Engineer: A phenylalanine on a strand of the Legionella hemin binding protein lies against the second and third helices of our 71-residue minibinder.

The target sequence is: MKLNAKLLSLIGALVMTSSAFASFGNLSPKACPNVSAIQAEGVSMALELFPRMFLTYQFSDYGTPHNWFFAVGFFKQEKEADAITEGKKSLSSLTGNPKPLLNEEGYWLCDYDIGDNLAAVAIYADLKNPLPIIKQFFQKLP

The starting binder is: MTKKEVRAKIEALADRILNPGIREKYFDRFLNWLDEIYDGDDDADAPDDDAQKLLDWIEDSVDLVIKEYNN

Predicted starting complex, target first:
């Protein structure tokens, strides 16, 4: 009975082929940063988009295999430091369990809930500079 | 620039959005941003540089909207 050697060879080849296809999936994010991880890191930086209107942000992996750019805004403040303080405070209202969504521009986005008059997003930052899409996200209606 | 002058420029920018429902939603958003810079009525004044930064931001927003929604 000679069937076992040929069958094992076919199974081995199939497994190797399947493993190669699975490796391509590692370049896309499987999960968004957890809200608890974002809240623990906070936001430490701000960008004045137009006078007295700030976006606050943080760059981190959040315990994921990937780097993320997280942003929340807008905050009406006179000083950058005050905007960062308000950004940190707003994170207590951050909720949601989004999944990574590929947009038309080729960016992976995680869209969180944060209450009235604010928007919060994490953008996958391993492959592309997230800055252009951050501005676009806050310039367009959701 | 006065609030009145900036509002007129915002309206001209928003008029580039052909879909009336989309135009109205974005115009309302732009007027909310105008109110963040200008405290008071239509005679309220702000430095031209501040007004221009707002108008530049709104123009970029309109350009994105036109790309997506105009027929």
């Amino acid at each position: 009975m000679k069937l076992n050697a040929k069958l094992l060879s076919l199974i081995g080849a199939l497994v190797m082929t399947s493993s190669a296809f699975a490796s391509f999936g590692n370049l896309s994010p499987k999960a968004c940063p957890n809200v608890s991880a974002i809240q623990a890191e906070g936001v430490s930086m701000a960008l004045e988009l137009f006078p007295r209107m700030f976006l606050t942000y943080q760059f981190s992996d959040y315990g994921t295999p990937h780097n993320w750019f997280f942003a929340v805004g807008f905050f009406k403040q006179e000083k950058e430091a005050d905007a960062i303080t308000e950004g940190k405070k707003s994170l207590s209202s951050l909720t949601g369990n989004p999944k990574p969504l590929l947009n038309e521009e080729g960016y992976w986005l995680c869209d969180y809930d944060i209450g009235d008059n604010l928007a919060a997003v994490a953008i996958y930052a391993d492959l592309k500079n997230p800055l252009p899409i951050i501005k676009q996200f806050f310039q367009k209606l959701p | 620039m006065t609030k009145k002058e900036v509002r007129a420029k915002i309206e001209a920018l928003a008029d580039r959005i052909l879909n009336p429902g989309i135009r109205e939603k974005y115009f309302d958003r732009f007027l909310n941003w105008l109110d963040e810079i200008y405290d008071g009525d239509d005679d309220a004044d702000a430095p031209d540089d501040d007004a221009q930064k707002l108008l530049d931001w709104i123009e970029d927003s309109v350009d994105l909207v036109i790309k997506e929604y105009n027929n």

What surrounds that ring?

Analyst: That is target Phe50. The site also includes its neighbours Leu49, Pro51, Arg52 and Met53, a loop carrying Phe74 and Lys76, and the target's last helix and tail. Every structure and binding outcome we discuss is computed rather than measured. We compare each mutant with the parent sequence, meaning the best design so far.

Engineer: Binder Asp50, on helix 3, rests against target Pro51. With D50E, would you predict a stronger or weaker binder?

Analyst: Neither; predicted binding is comparable to before. Glu50 stays against Pro51 and adds a salt bridge to target Arg52, while binder Arg29 gains a hydrogen bond to the backbone of target Pro142. Competition from water may leave these additions worth little. Asp50 stays.

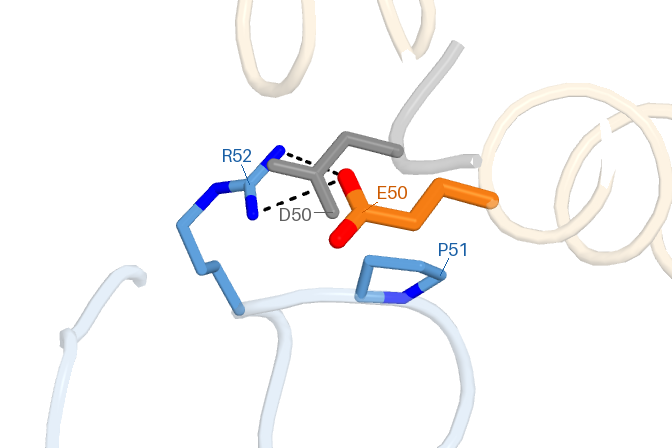
D50E beside target Pro51 and Arg52, with the old side chain gray, the new one orange and target residues blue. Each close-up shows one of several predicted models, with close polar atoms joined by dashes; a bond that most other predictions lack is treated as absent in the text.

Engineer: On the same helix, binder Trp57 lies against target Leu49, Phe50, Phe138 and Gln139. Is W57F a predicted upgrade?

Analyst: Yes, an upgrade, and it enters the parent sequence. Phe57 gives up Phe138, keeps the other partners and makes a backbone hydrogen bond with Gln139. The smaller ring probably fits more comfortably while still covering the hydrophobic patch.

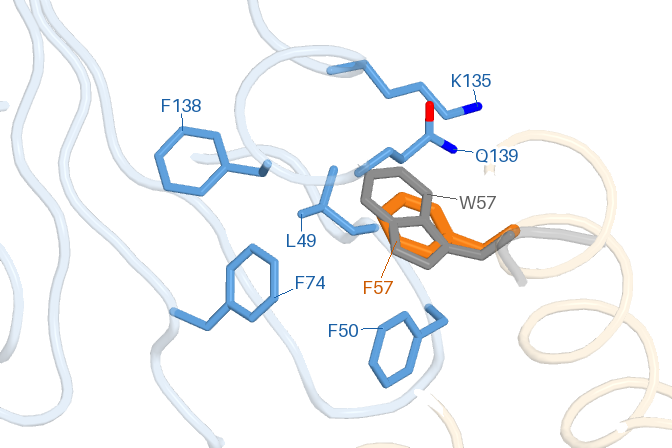
W57F among target Leu49, Phe50, Phe74, Lys135, Phe138 and Gln139.

Engineer: Binder Trp33, on helix 2, meets target Phe50 and Phe74. Is predicted binding better after W33F, or not?

Analyst: Not. It's predicted to be far worse, so Trp33 stays. The mutant has no reliable placement on the target, leaving no new contacts to interpret. My inference is that this position needs the broad indole ring to span the target's phenylalanines.

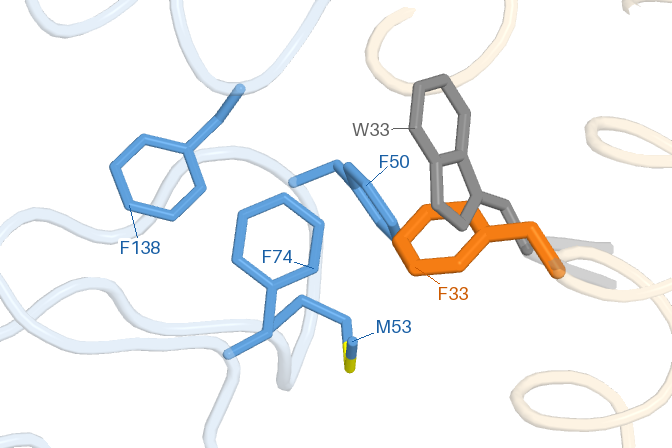
W33F laid onto the parent's pose, with target Phe50, Met53, Phe74 and Phe138.

Engineer: On binder helix 2, Tyr26 touches target Lys140 and Leu141 and hydrogen-bonds to the latter's backbone. Binder Arg29 also touches Leu141 and bonds to the target backbone at Phe138 and Lys140. On helix 3, binder Leu54 meets target Phe50. Would you expect Y26L/R29Y/L54I to bind more strongly or more weakly?

Analyst: Far more weakly, by prediction, and none of these mutations is kept. No dependable bound arrangement emerges. Removing the groups that hydrogen-bond to the end of the target chain is a plausible cause, but altered packing at Phe50 could also contribute, and the effects can't be separated.

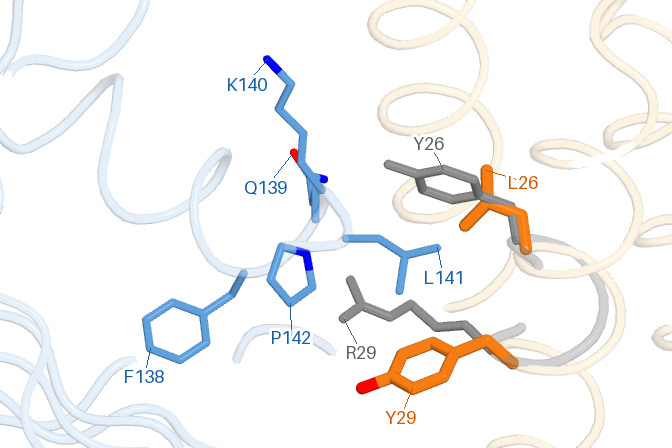
R29Y and Y26L laid onto the parent's pose, with target Phe138 through Pro142.

Engineer: Binder Ile37, on helix 2, contacts target Phe50 and makes a backbone hydrogen bond with target Arg52. Does I37F come out as an upgrade?

Analyst: Yes, a predicted upgrade, and it is carried forward. Phe37 keeps both interactions and also reaches target Pro51. Aromatic faces pair well with proline rings, which may explain the gain. Contacts shift elsewhere too: binder Tyr26 now touches target Pro142 and moves its hydrogen bond from the backbone of target Leu141 to that of Lys140, while binder Arg29 makes the opposite switch.

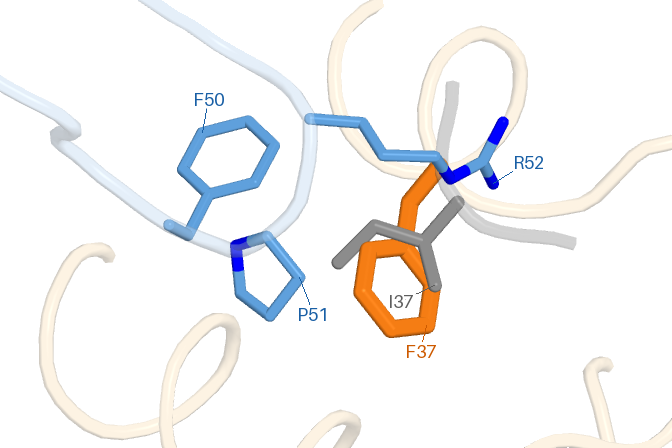
I37F next to target Phe50, Pro51 and Arg52.

Engineer: Binder Asp60, on helix 3, only grazes target Gln139. Is modelled binding better after D60S, or not?

Analyst: Not. It's modelled as worse, so the parent sequence stands. Ser60 likewise just brushes Gln139, and binder Tyr26 loses touch with target Pro142. The contacts at position 60 don't explain the decline.

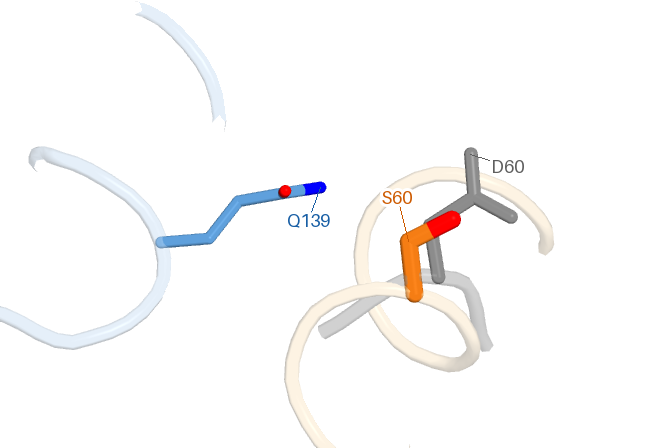
D60S near target Gln139.

Engineer: Binder Lys25, on helix 2, leans on target Pro142. With K25I, is the prediction stronger or weaker binding?

Analyst: Stronger is the prediction, and Ile25 joins the parent sequence. Its partner is still Pro142. A compact nonpolar side chain may suit that ring better than a flexible, charged one.

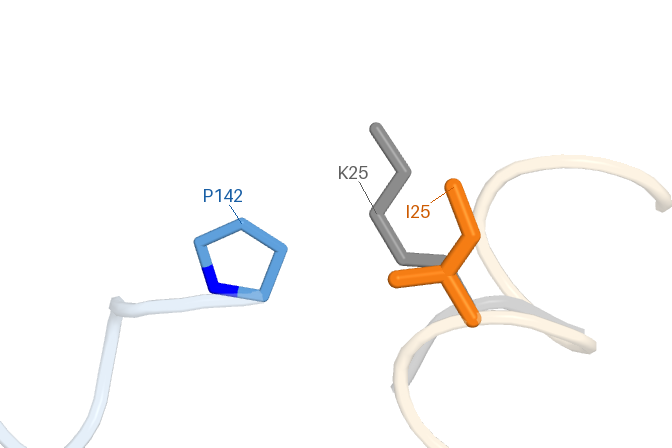
K25I beside target Pro142.

Engineer: Binder Phe57 now contacts target Leu49, Phe50, Phe74 and Gln139, with its backbone hydrogen bond to Gln139. Is F57D expected to be an upgrade?

Analyst: No, a large predicted downgrade, and it is dropped. The complex is too uncertain to read contacts from. Aspartate removes the ring and puts a charge against nonpolar side chains, where shedding its water is probably costly.

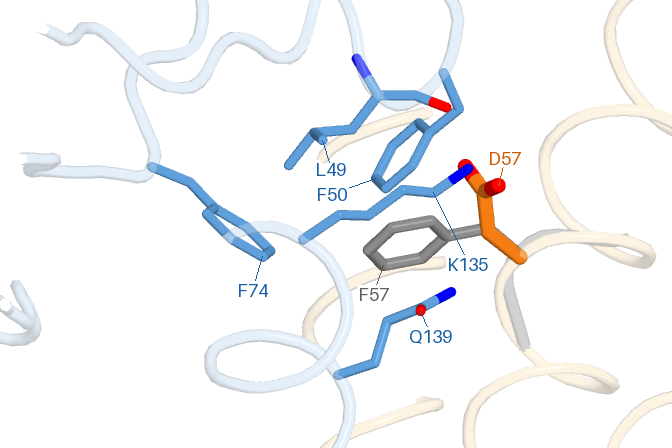
F57D laid onto the parent's pose, with target Leu49, Phe50, Phe74, Lys135 and Gln139.

Engineer: Take binder Phe57 again, with those same partners. Is computed binding better after F57N, or not?

Analyst: Not. It's computed to be far worse, again without a trustworthy placement, so Phe57 remains. Asparagine is neutral, so charge alone can't account for both results. This patch seems to need a sizeable hydrophobic surface, which tryptophan supplies and phenylalanine supplies with a better fit.

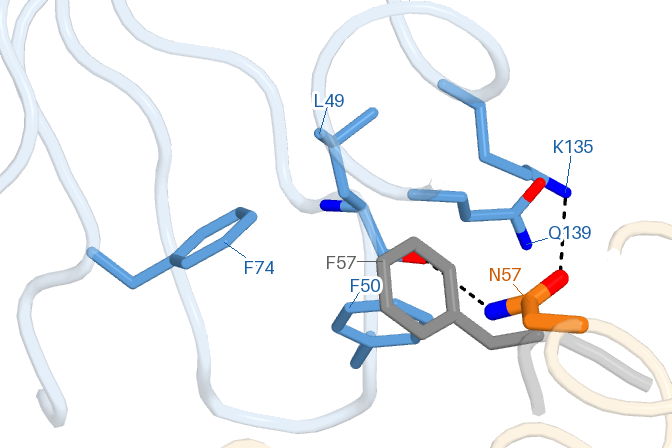
F57N with target Leu49, Phe50, Phe74, Lys135 and Gln139.

Engineer: Binder Asp39, in the loop between helices 2 and 3, forms a salt bridge with target Lys76. Would you predict that D39E strengthens or weakens binding?

Analyst: Neither; the prediction is about the same, and the parent sequence keeps Asp39. Glu39 makes the same salt bridge. Presumably the flexible lysine can reach an acid of either length.

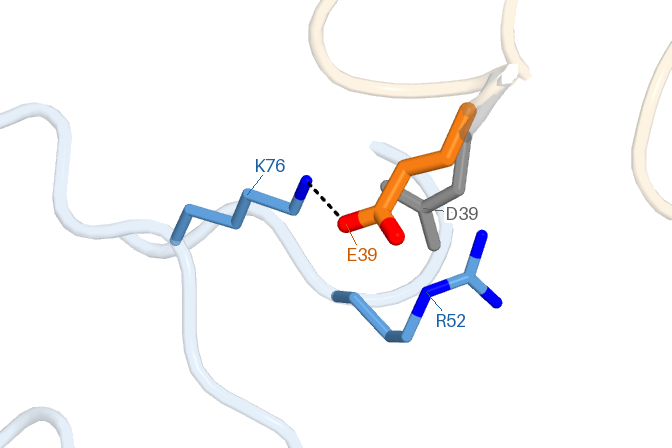
D39E near target Arg52 and Lys76.

Engineer: Binder Leu64, on helix 3, sits against target Gln136, Gln139 and Lys140. Is L64Q an upgrade in the predictions?

Analyst: No, a downgrade, so Leu64 stays. Gln64 still meets Gln136 and Lys140 but exchanges packing against Gln139 for a hydrogen bond. Binder Ile25 and Tyr26 also leave target Pro142 for Leu141. Those polar residues on the target helix have hydrocarbon stems, which leucine probably covers better.

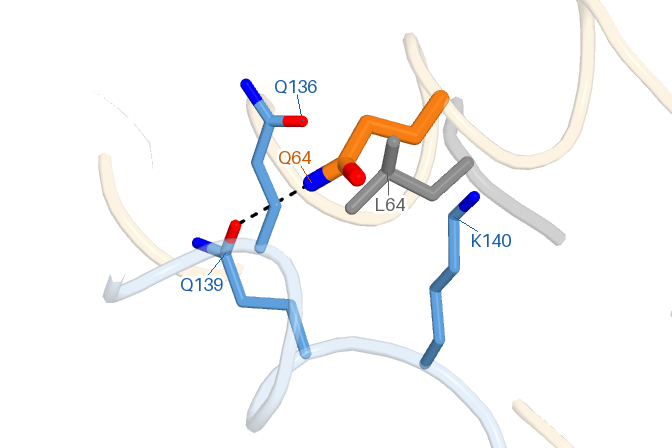
L64Q against target Gln136, Gln139 and Lys140.

Engineer: Binder Phe30, on helix 2, has no consistent target contact; binder Asp39 pairs with target Lys76, and binder Asp60 skims target Gln139. Is predicted binding better after F30Y/D39E/D60G, or not?

Analyst: Predicted better, yes, and all three enter the parent sequence. Tyr30 has no regular partner either, Glu39 keeps the salt bridge, and Gly60 hardly meets Gln139, so the contacts offer no explanation. D39E alone changes little, but that doesn't tell us which mutation, or combination, helps here.

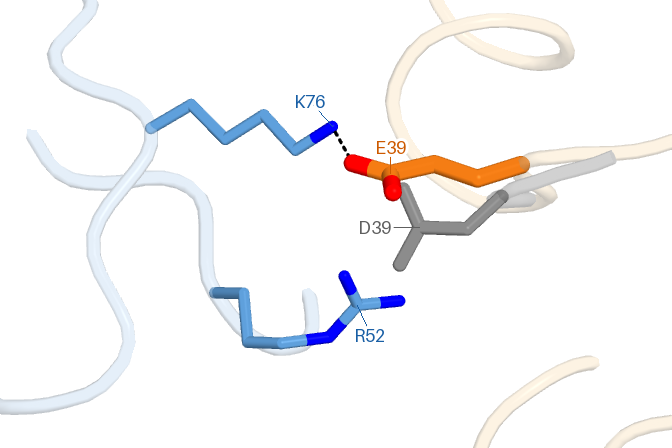
D39E from F30Y/D39E/D60G, with target Arg52 and Lys76.

Engineer: Binder Phe37 covers target Phe50 and Pro51 and has its backbone hydrogen bond with target Arg52. With F37Y, would you expect a stronger or weaker binder?

Analyst: A much weaker one is predicted, and Phe37 stays. Tyr37 holds on to Pro51 and the backbone bond but loses Phe50, which both isoleucine and phenylalanine reach. The added hydroxyl may be hard to accommodate, displacing the ring.

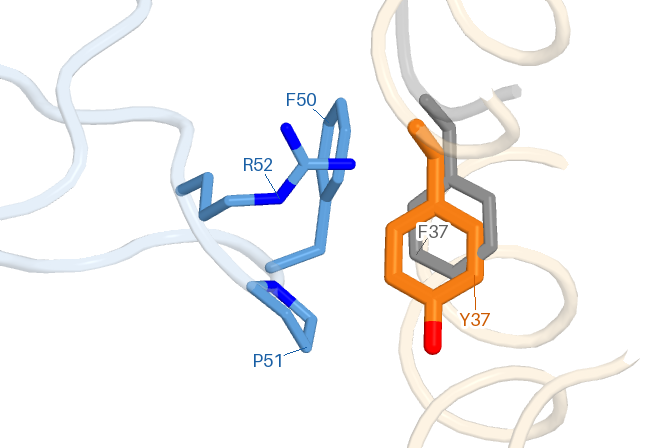
F37Y beside target Phe50, Pro51 and Arg52.

Engineer: Binder Glu36, on helix 2, lies against target Met53 and Lys76, with a salt bridge and a backbone hydrogen bond to the lysine. Is E36F a modelled upgrade?

Analyst: No, a steep downgrade, and it isn't kept. Phe36 merely touches Lys76. Binder Trp33 loses target Phe50, and binder Phe37 trades target Pro51 for Met53. The glutamate's polar interactions probably help hold those aromatic neighbours in position.

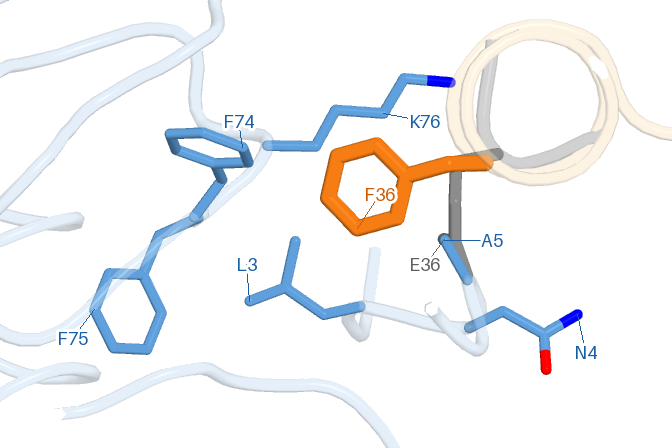
E36F with the old binder laid onto the new pose, showing target Leu3, Asn4, Ala5, Phe74, Phe75 and Lys76.

Engineer: Binder Asn32, on helix 2, makes no lasting contact with the target. Is computed binding better after N32Y, or not?

Analyst: Computed to be better, yes, so Tyr32 enters the parent sequence. It has no persistent partner either, leaving the gain unexplained by contacts. Tyrosine generally suits a helix better than asparagine, but that is only a possible reason.

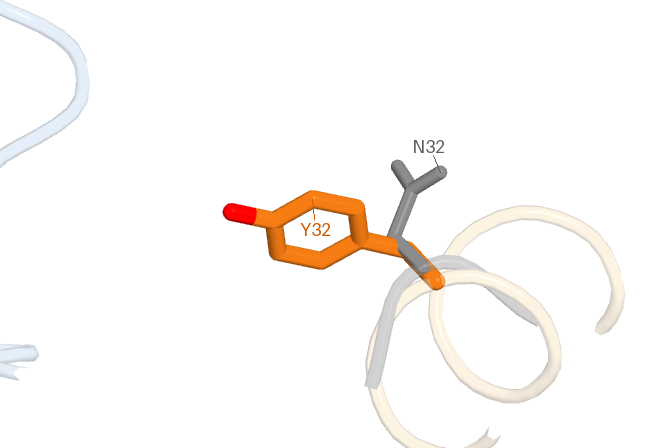
N32Y, with no target residue close enough to be drawn.

Engineer: Binder Lys53, on helix 3, rests on target Pro51. Would K53F give a stronger or weaker predicted binder?

Analyst: Far weaker, as modelled, so Lys53 remains. Phe53 touches both target Phe50 and Pro51, and binder Tyr32 reaches target Asn117. However, binder Trp33 and Glu68 lose their packing against target Gln139 and Lys140, respectively. Another ring near Phe50 may crowd the patch and tilt the binder away from the target helix.

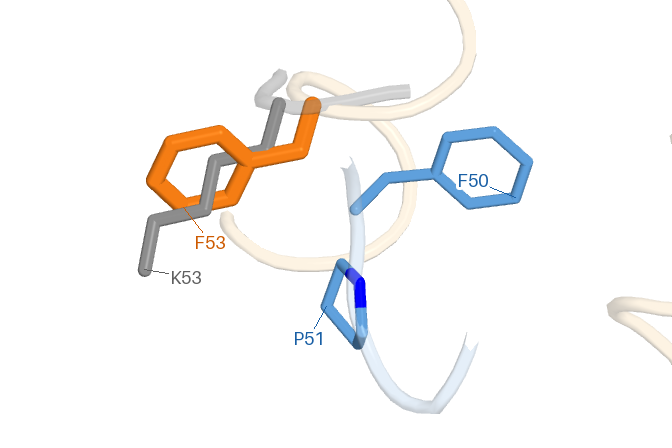
K53F next to target Phe50 and Pro51.

Engineer: Which design is best overall?

Analyst: The one carrying K25I/F30Y/N32Y/I37F/D39E/W57F/D60G. It is predicted to bind far better than the start, with a confidently modelled interface.

Its sequence is: MTKKEVRAKIEALADRILNPGIREIYFDRYLYWLDEFYEGDDDADAPDDDAQKLLDFIEGSVDLVIKEYNN

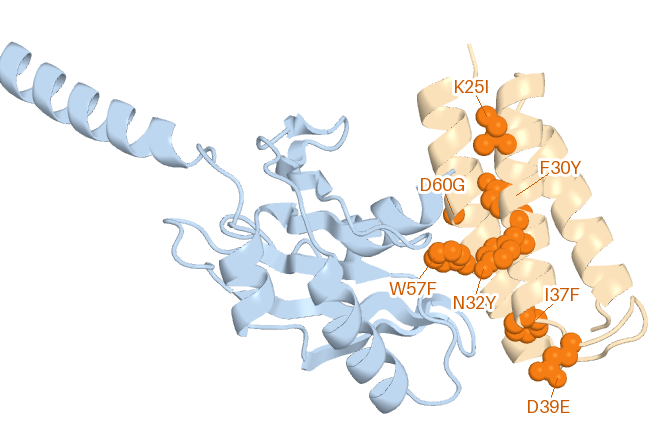
The whole final complex, with the target pale blue, the binder pale orange and side chains that differ from the start as orange spheres.

Engineer: What does this target want from a binder?

Analyst: The predictions favor closely fitted hydrophobic cover over target Phe50, Pro51 and Phe74, supplied by binder Trp33, Phe37 and Phe57, with Leu54 alongside. Around that core, they favor binder Glu36 against target Lys76, with either acid at binder position 39, and nonpolar binder Leu64 and Ile25 against the target's last helix and tail. Binder Tyr26 and Arg29 hydrogen-bond to the target backbone there, though their separate importance is unresolved. Binder Tyr32 and the F30Y/D39E/D60G combination are favored without a clear structural reason.

The predictions argue against small polar residues at binder position 57, glutamine at 64, serine at 60, and phenylalanine in place of binder Glu36 or Lys53. They also warn against treating aromatic rings as interchangeable: binder position 33 prefers tryptophan to phenylalanine, 57 prefers the reverse, and 37 prefers its ring without a hydroxyl.